The nanobody covers a largely hydrophobic surface of an antibiotic biosynthesis monooxygenase from Thermincola, where helices flank a stretch of beta sheet. CDR3 reaches in toward the strands, while CDR1 and CDR2 meet basic residues on the helical rim.

Target sequence: MIISIGRLVFKPGMEAKGLETVFENSALGAEQKGCLEATVLQNLDNPAEVLLISKWQDQVSYSNAITNLKRDPKARRLFLKVLPQLEKQPTYASYKILPT

Starting nanobody: QVQLQESGGGLVQPGGSLRLSCTASESTSLFLYMGWYRQISGKERELVARIDNVDGSTDYSDSVKGRFTITRDNTKNTVYLQMNSLKRGDTAVYYCNAIKLLSLYAADIWGQGTQVTVSS

Structure prediction before any mutation:
């Protein structure tokens, strides 16, 4: 299983609009085949910072979802919409869940 | 981290031509768009030309339509801006921009800019 984590920081005054946009993006991600979970977390000490967490069945389902969203007109519009709301460049990482 | 390297700026007379190049430090397979913005002194940065990296379609500001052409070489991770019939009003810093898909979101990537000066 794969977990993808994105970190976004909104510009001052853009927090409400930014959250609206990321909720729409998270919903599109959740509709993709092999998406097991999609969650938006807000930093308790900095409401402008959010984590976008998605859980995927495997690397193939994650890669297919990215390919589908890259070509989806609604997703592309949302990708462009979020950029002016951000204070700085977002970061992301993908993780494999290790057995414990 | 992705880096964009511009080249091709310089001094040119009105009516002249320049070709700008922008090379990405990595494969552009995750790029949604690549393009050019400019900042005319005392003004905000404005779109000049953009190419959709998925379907190859192009978008131009009205001020450059018919004079500027954006093209792409996927094998070199490079976009070009051919600037013809240059006018003094085209004098600006030209910035390469890319929009890269990061997971379910996108990031803006900017070059450092290259000066274009149209003067006799």

Numbering is sequential along each chain, with no antibody scheme. Every mutation is in the nanobody, and the residues it touches are the target's. All structures and binding effects are computed, and none has been tested by experiment.

## Step 1

Tyrosine 105 goes to leucine, alanine 107 to arginine and aspartate 108 to asparagine. Tyr105 lies against target Leu8, Val22 and Leu52, Ala107 against Pro90, and Asp108 against Leu83 and Gln89. Following these mutations, predicted binding is reduced. No reliable pose emerges to explain why.

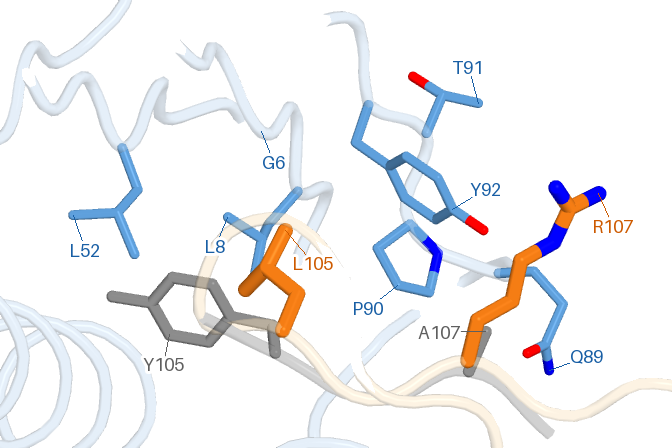
Leu105 and Arg107 near target Leu8 and Pro90, with old side chains gray, new ones orange and target residues blue. Here and below, any dashes link polar atoms that lie close in one sampled model; some don't hold up in repeat predictions, and the text doesn't count them.

## Step 2

Phenylalanine 31, grazing target Lys70, becomes tyrosine; leucine 104, against Gly29, becomes serine; and tyrosine 105 becomes phenylalanine. Under these mutations, modeled affinity goes down. The pose is uncertain, though serine plausibly offers too little hydrophobic surface.

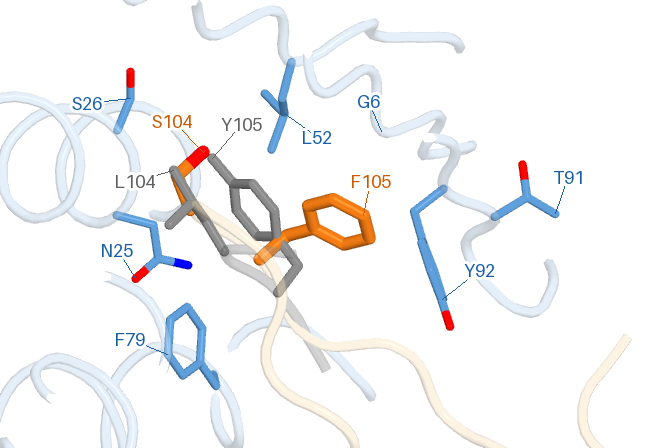
Phe105 and Ser104 near target Leu52 and Phe79.

## Step 3

Aspartate 52 changes to glutamate, leucine 102 to phenylalanine and serine 103 to arginine. Asp52 forms a salt bridge with target Arg76, Leu102 contacts Pro90 and Tyr92, and Ser103 hydrogen-bonds to Ser4. There is reason to expect much weaker binding. The complex is unresolved, but arginine may be hard to bury here.

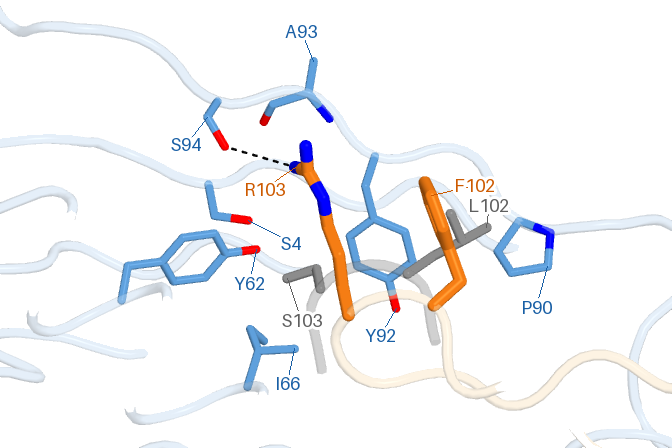
Arg103 and Phe102 near target Ser4 and Tyr92.

## Step 4

Aspartate 52, the partner of target Arg76, goes to serine, with leucine 102 to phenylalanine and leucine 104 to histidine in CDR3. Predicted binding is greatly reduced, with no dependable pose. Losing both a charge pair and leucine packing could account for it.

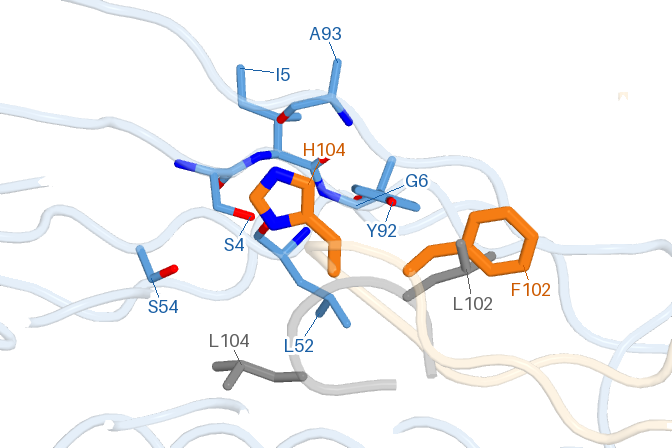
His104 and Phe102 on the parent's pose, near target Leu52 and Tyr92.

## Step 5

Leucine 30, which only brushes target Lys70, becomes isoleucine, and aspartate 52 becomes threonine. Modeled affinity goes down sharply, and the binder cannot be placed confidently. Since the first mutation is conservative and peripheral, suspicion falls on losing the Arg76 salt bridge.

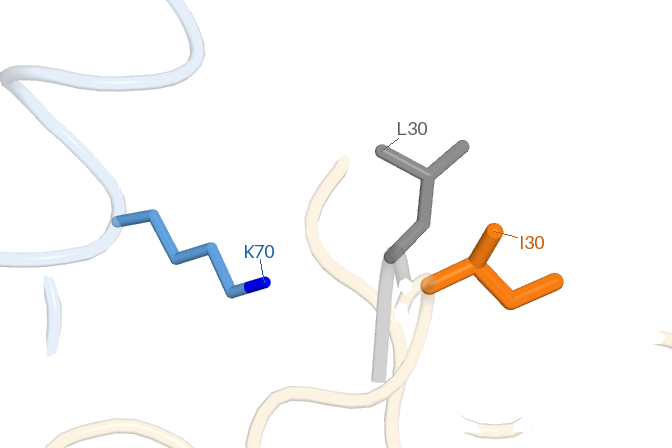
Ile30 on the parent's pose, near target Lys70.

## Step 6

The mutations are phenylalanine 31 to aspartate, tyrosine 105 to valine and alanine 107 to tyrosine, at residues touching target Lys70, Leu8 and Pro90 respectively. We can expect stronger binding, and this becomes the parent sequence.

Val105 keeps Leu8 and adds Pro90, Tyr107 spreads across Gln89, Pro90 and Tyr92, and Asp31 has no lasting partner. Moving the aromatic ring along CDR3 may improve the fit, although no mutation is isolated.

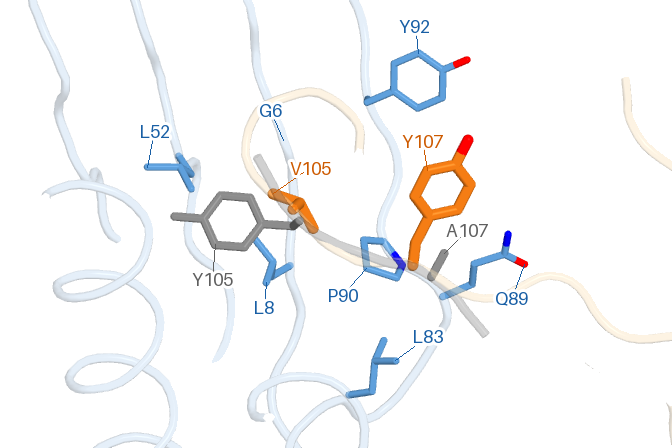
Val105 and Tyr107 near target Leu8, Pro90 and Tyr92.

## Step 7

Tyrosine 33, against target Leu80, goes to methionine; aspartate 52, paired with Arg76, to serine; and leucine 101, among Ile66, Lys70 and Phe79, to valine. Following this, predicted binding is much reduced. No convincing pose remains, and the lost carboxylate is again a suspect.

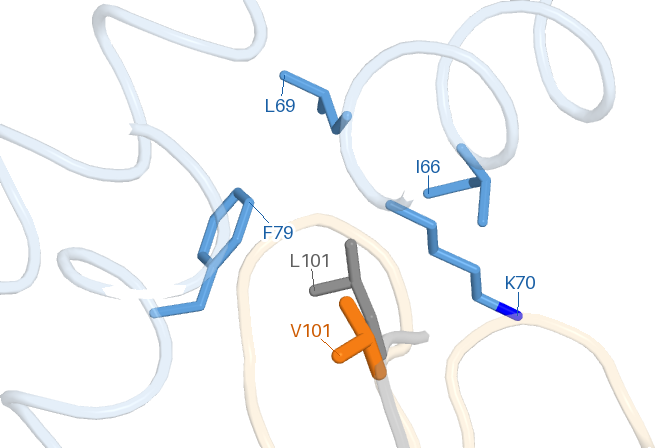
Val101 on the parent's pose, near target Ile66 and Phe79.

## Step 8

Isoleucine 99, resting on target Leu80 and Leu83, becomes phenylalanine. Valine 105 to alanine and tyrosine 107 to arginine alter the residues around Pro90. Under these mutations, computed affinity falls steeply. The placement is unreliable, but hydrophobic packing probably suffers.

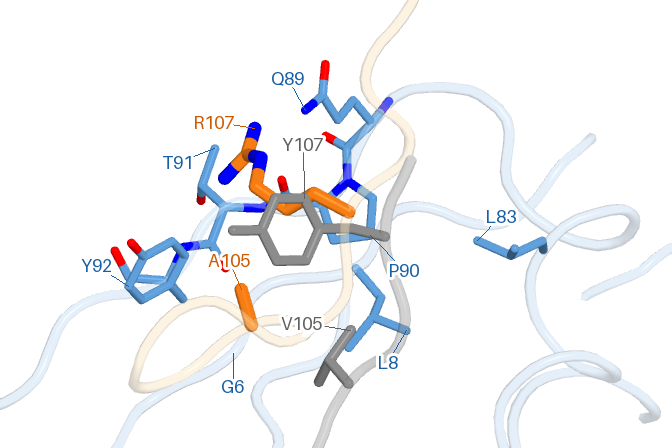
Ala105 and Arg107 on the parent's pose, near target Leu8 and Pro90.

## Step 9

Arginine 50, without a steady partner, goes to lysine; tyrosine 107, over target Pro90, to histidine; and aspartate 108, whose backbone bonds to Gln89, to threonine. Binding is expected to be neither stronger nor weaker, so the parent sequence stays. His107 still covers Pro90 and Tyr92, and Thr108 keeps the backbone bond, suggesting that a ring and a main chain do the work.

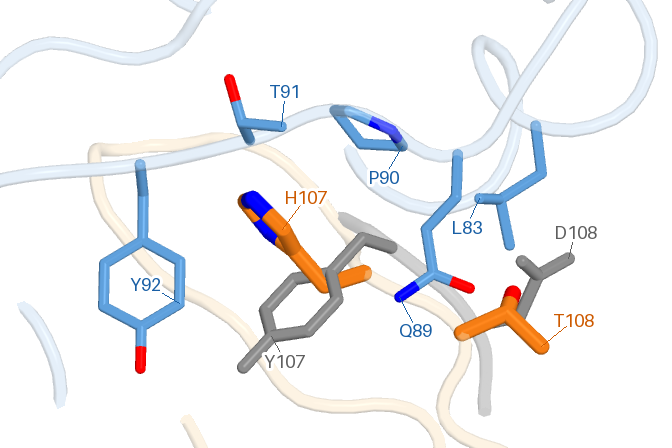
His107 and Thr108 near target Gln89 and Pro90.

## Step 10

Tyrosine 33 changes to phenylalanine, serine 103 to tyrosine and tyrosine 107 to proline. The old residues meet target Leu80, Ser4 and Tyr62, and Pro90 respectively. Predicted binding is greatly reduced, without a trustworthy pose. Proline may distort CDR3 while removing its aromatic cover over Pro90.

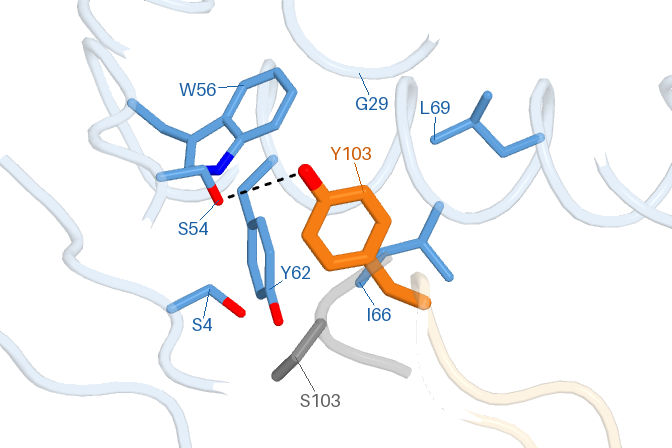
Tyr103 near target Ser54, Trp56 and Tyr62.

## Step 11

Leucine 32, against target Lys70 and Arg76, becomes lysine, and serine 103, bonded to Ser4 and Tyr62, becomes threonine. Modeled affinity goes down markedly. The geometry is uncertain, but lysine between basic residues would likely be repelled.

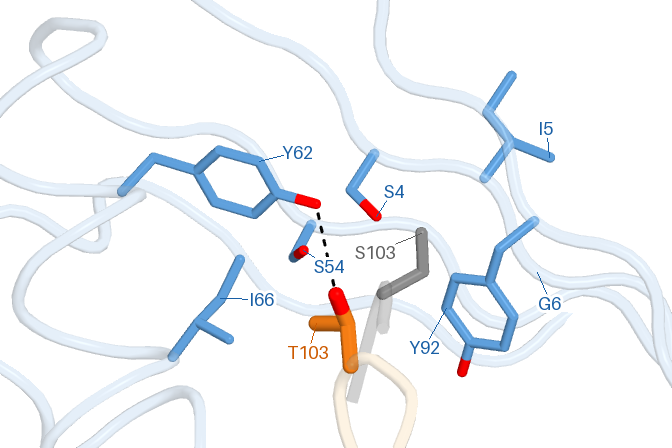
Thr103 near target Ser4 and Tyr62.

## Step 12

Serine 103 goes to glycine, and aspartate 108, beside target Gln89, to glutamate. There is reason to expect about the same binding, and the parent sequence is kept. Gly103 merely skims Tyr62, Ile66 and Tyr92, while Glu108 leans on Leu83. The serine's hydrogen bonds appear dispensable.

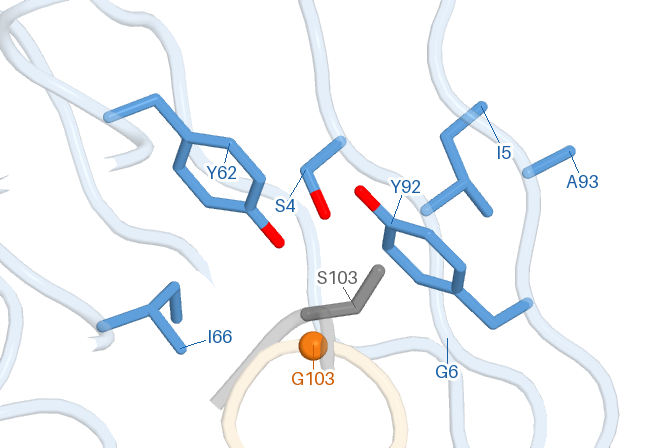
Gly103 near target Tyr62, Ile66 and Tyr92.

## Step 13

Leucine 102, against target Tyr92, and serine 103, bonded to Ser4 and Tyr62, both go to tyrosine. Following these mutations, predicted binding is enhanced, giving a new parent sequence.

Tyr102 hydrogen-bonds to Gln89 and lies on Pro90. Tyr103 bonds to Ser54 and nestles among Trp56, Tyr62, Ile66 and Tyr92. Filling that aromatic pocket may help, but the same mutation at 103 fared poorly in step 10, so context matters.

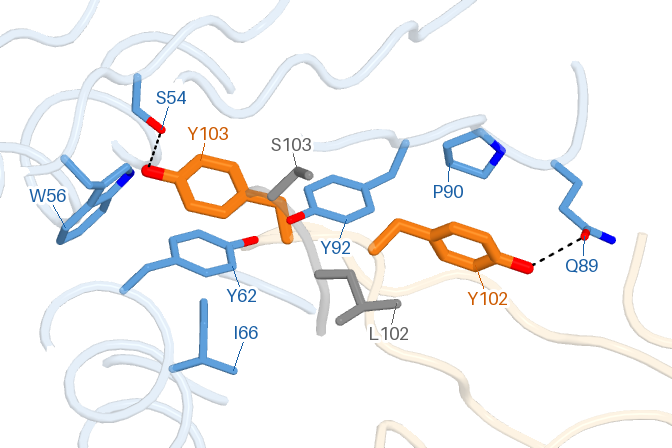
Tyr103 and Tyr102 near target Ser54, Trp56 and Gln89.

## Step 14

Tyrosine 33, now hydrogen-bonded to target Arg76, becomes phenylalanine. Tyrosine 102 to leucine and tyrosine 103 to glycine remove the rings just added. Under these mutations, modeled affinity goes up, and this is the new parent sequence.

Phe33 sits against Arg76, Arg77 and Leu80, Leu102 returns to Tyr92, and Gly103 makes only glancing contact. Binder Arg50 reaches Leu80, despite nearing the like charge of Arg77. Better seating on the helix may outweigh the emptied pocket.

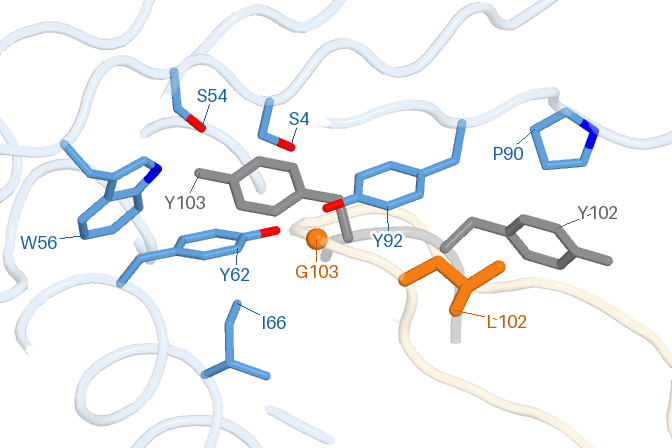
Gly103 and Leu102 near target Tyr62 and Tyr92.

## Step 15

Aspartate 31, with no stable contact, reverts to phenylalanine, and aspartate 108, against target Leu83 and Gln89, goes to glutamate. We can expect far weaker binding. Glu108 keeps those contacts and Phe31 grazes Lys70, but binder Phe33 leaves Arg76 and Arg77. Since glutamate was tolerated in step 12, the likelier cause is losing an acid near the basic rim.

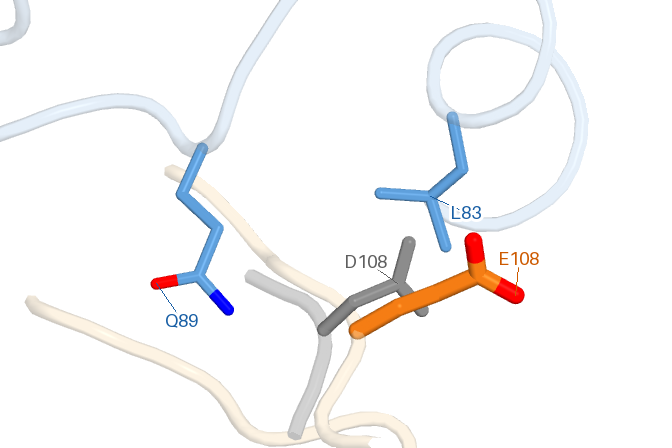
Glu108 near target Leu83 and Gln89.

## Step 16

Leucine 32 goes to tyrosine, leucine 101 to methionine and glycine 103 to tyrosine. Both leucines touch target Lys70, with Leu32 also on Arg76 and Leu101 on Phe79; the glycine skims the pocket. Predicted binding is reduced. Tyr103 fills the pocket, but Tyr32 scarcely reaches Arg76, Met101 leaves Phe79, and binder Asp55 loses its salt bridge to Arg76. Losses at the rim may dominate.

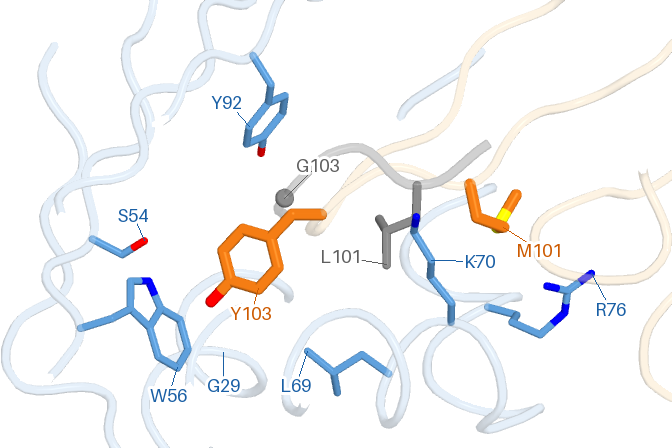
Tyr103 and Met101 near target Trp56, Lys70 and Arg76.

## Step 17

Phenylalanine 33 becomes lysine, leucine 104 threonine and valine 105 glutamate. They touch, in order, the target's Arg76 and Arg77, Leu52 and Phe79, and Leu8 and Pro90. Computed affinity drops heavily, and no credible pose is found. A cation beside arginines and polar groups against hydrophobic residues are both plausible causes.

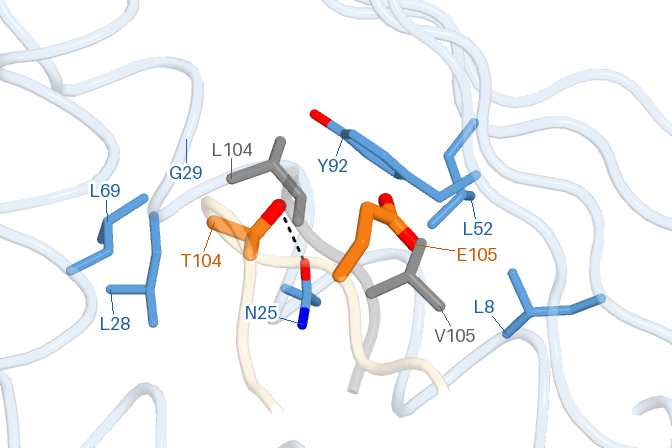
Thr104 and Glu105 near target Leu8 and Leu52.

## Step 18

Leucine 32, on target Lys70 and Arg76, leucine 102, on Tyr92, and glycine 103, at the pocket, all go to tyrosine. There is reason to expect much weaker binding. Tyr102 bonds to Gln89 and Tyr103 fills the pocket, but Tyr32 trades Lys70 for Leu80, and binder Asp55 and Asp59 lose their salt bridges to Arg76 and Arg77. The same CDR3 pair did well in step 13, which suggests a poor match with this CDR1.

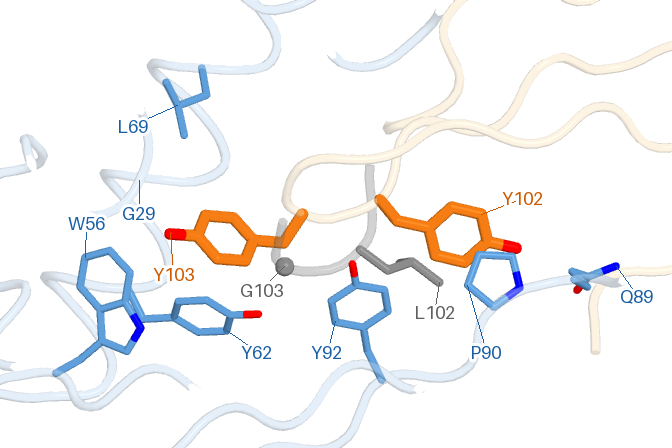
Tyr103 and Tyr102 near target Trp56, Gln89 and Tyr92.

## Step 19

Arginine 50, on target Leu80, changes to phenylalanine; valine 54, on Arg76, to isoleucine; and aspartate 108, by Leu83 and Gln89, to lysine. Following these mutations, predicted binding is greatly reduced. Ile54 keeps Arg76, but Phe50 finds no partner, Lys108 loses the Gln89 backbone bond, and binder Phe33 and Asp59 leave Arg77. These scattered losses may add up.

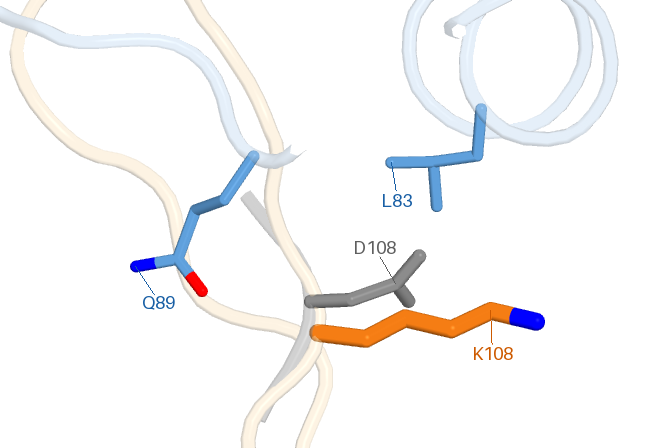
Lys108 near target Leu83 and Gln89.

## What the predictions favor

The best design comes from step 14, with a confidently modeled interface and predicted binding far stronger than at the start. It differs from the starting nanobody by Asp31, Phe33, Gly103, Val105 and Tyr107.

Final nanobody: QVQLQESGGGLVQPGGSLRLSCTASESTSLDLFMGWYRQISGKERELVARIDNVDGSTDYSDSVKGRFTITRDNTKNTVYLQMNSLKRGDTAVYYCNAIKLLGLVAYDIWGQGTQVTVSS

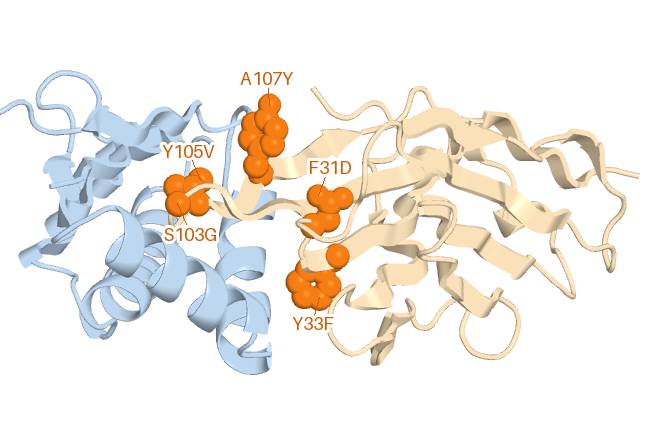
The final complex, with the target pale blue, the binder pale orange and side chains that differ from the start as orange spheres.

At the target's basic rim, the predictions favor binder acids: Asp52 and Asp55 for Arg76, Asp59 for Arg77, and probably Asp31 nearby. Alongside them, binder Leu32 and Phe33 supply nonpolar packing.

In CDR3 they favor aliphatic side chains: Ile99 on target Leu80 and Leu83, Leu101 on Phe79, Leu102 on Tyr92, Leu104 on Leu52 and Phe79, and Val105 on Leu8. Position 107 suits a ring over Pro90, and 108 offers its backbone to Gln89. Glycine serves at 103, where tyrosine is favored only in one combination.

Because mutations always come in groups, the cautions are inferences: avoid replacing Asp52, putting lysine at 32 or 33, making 104 or 105 polar, or filling the pocket at the expense of the rim's salt bridges.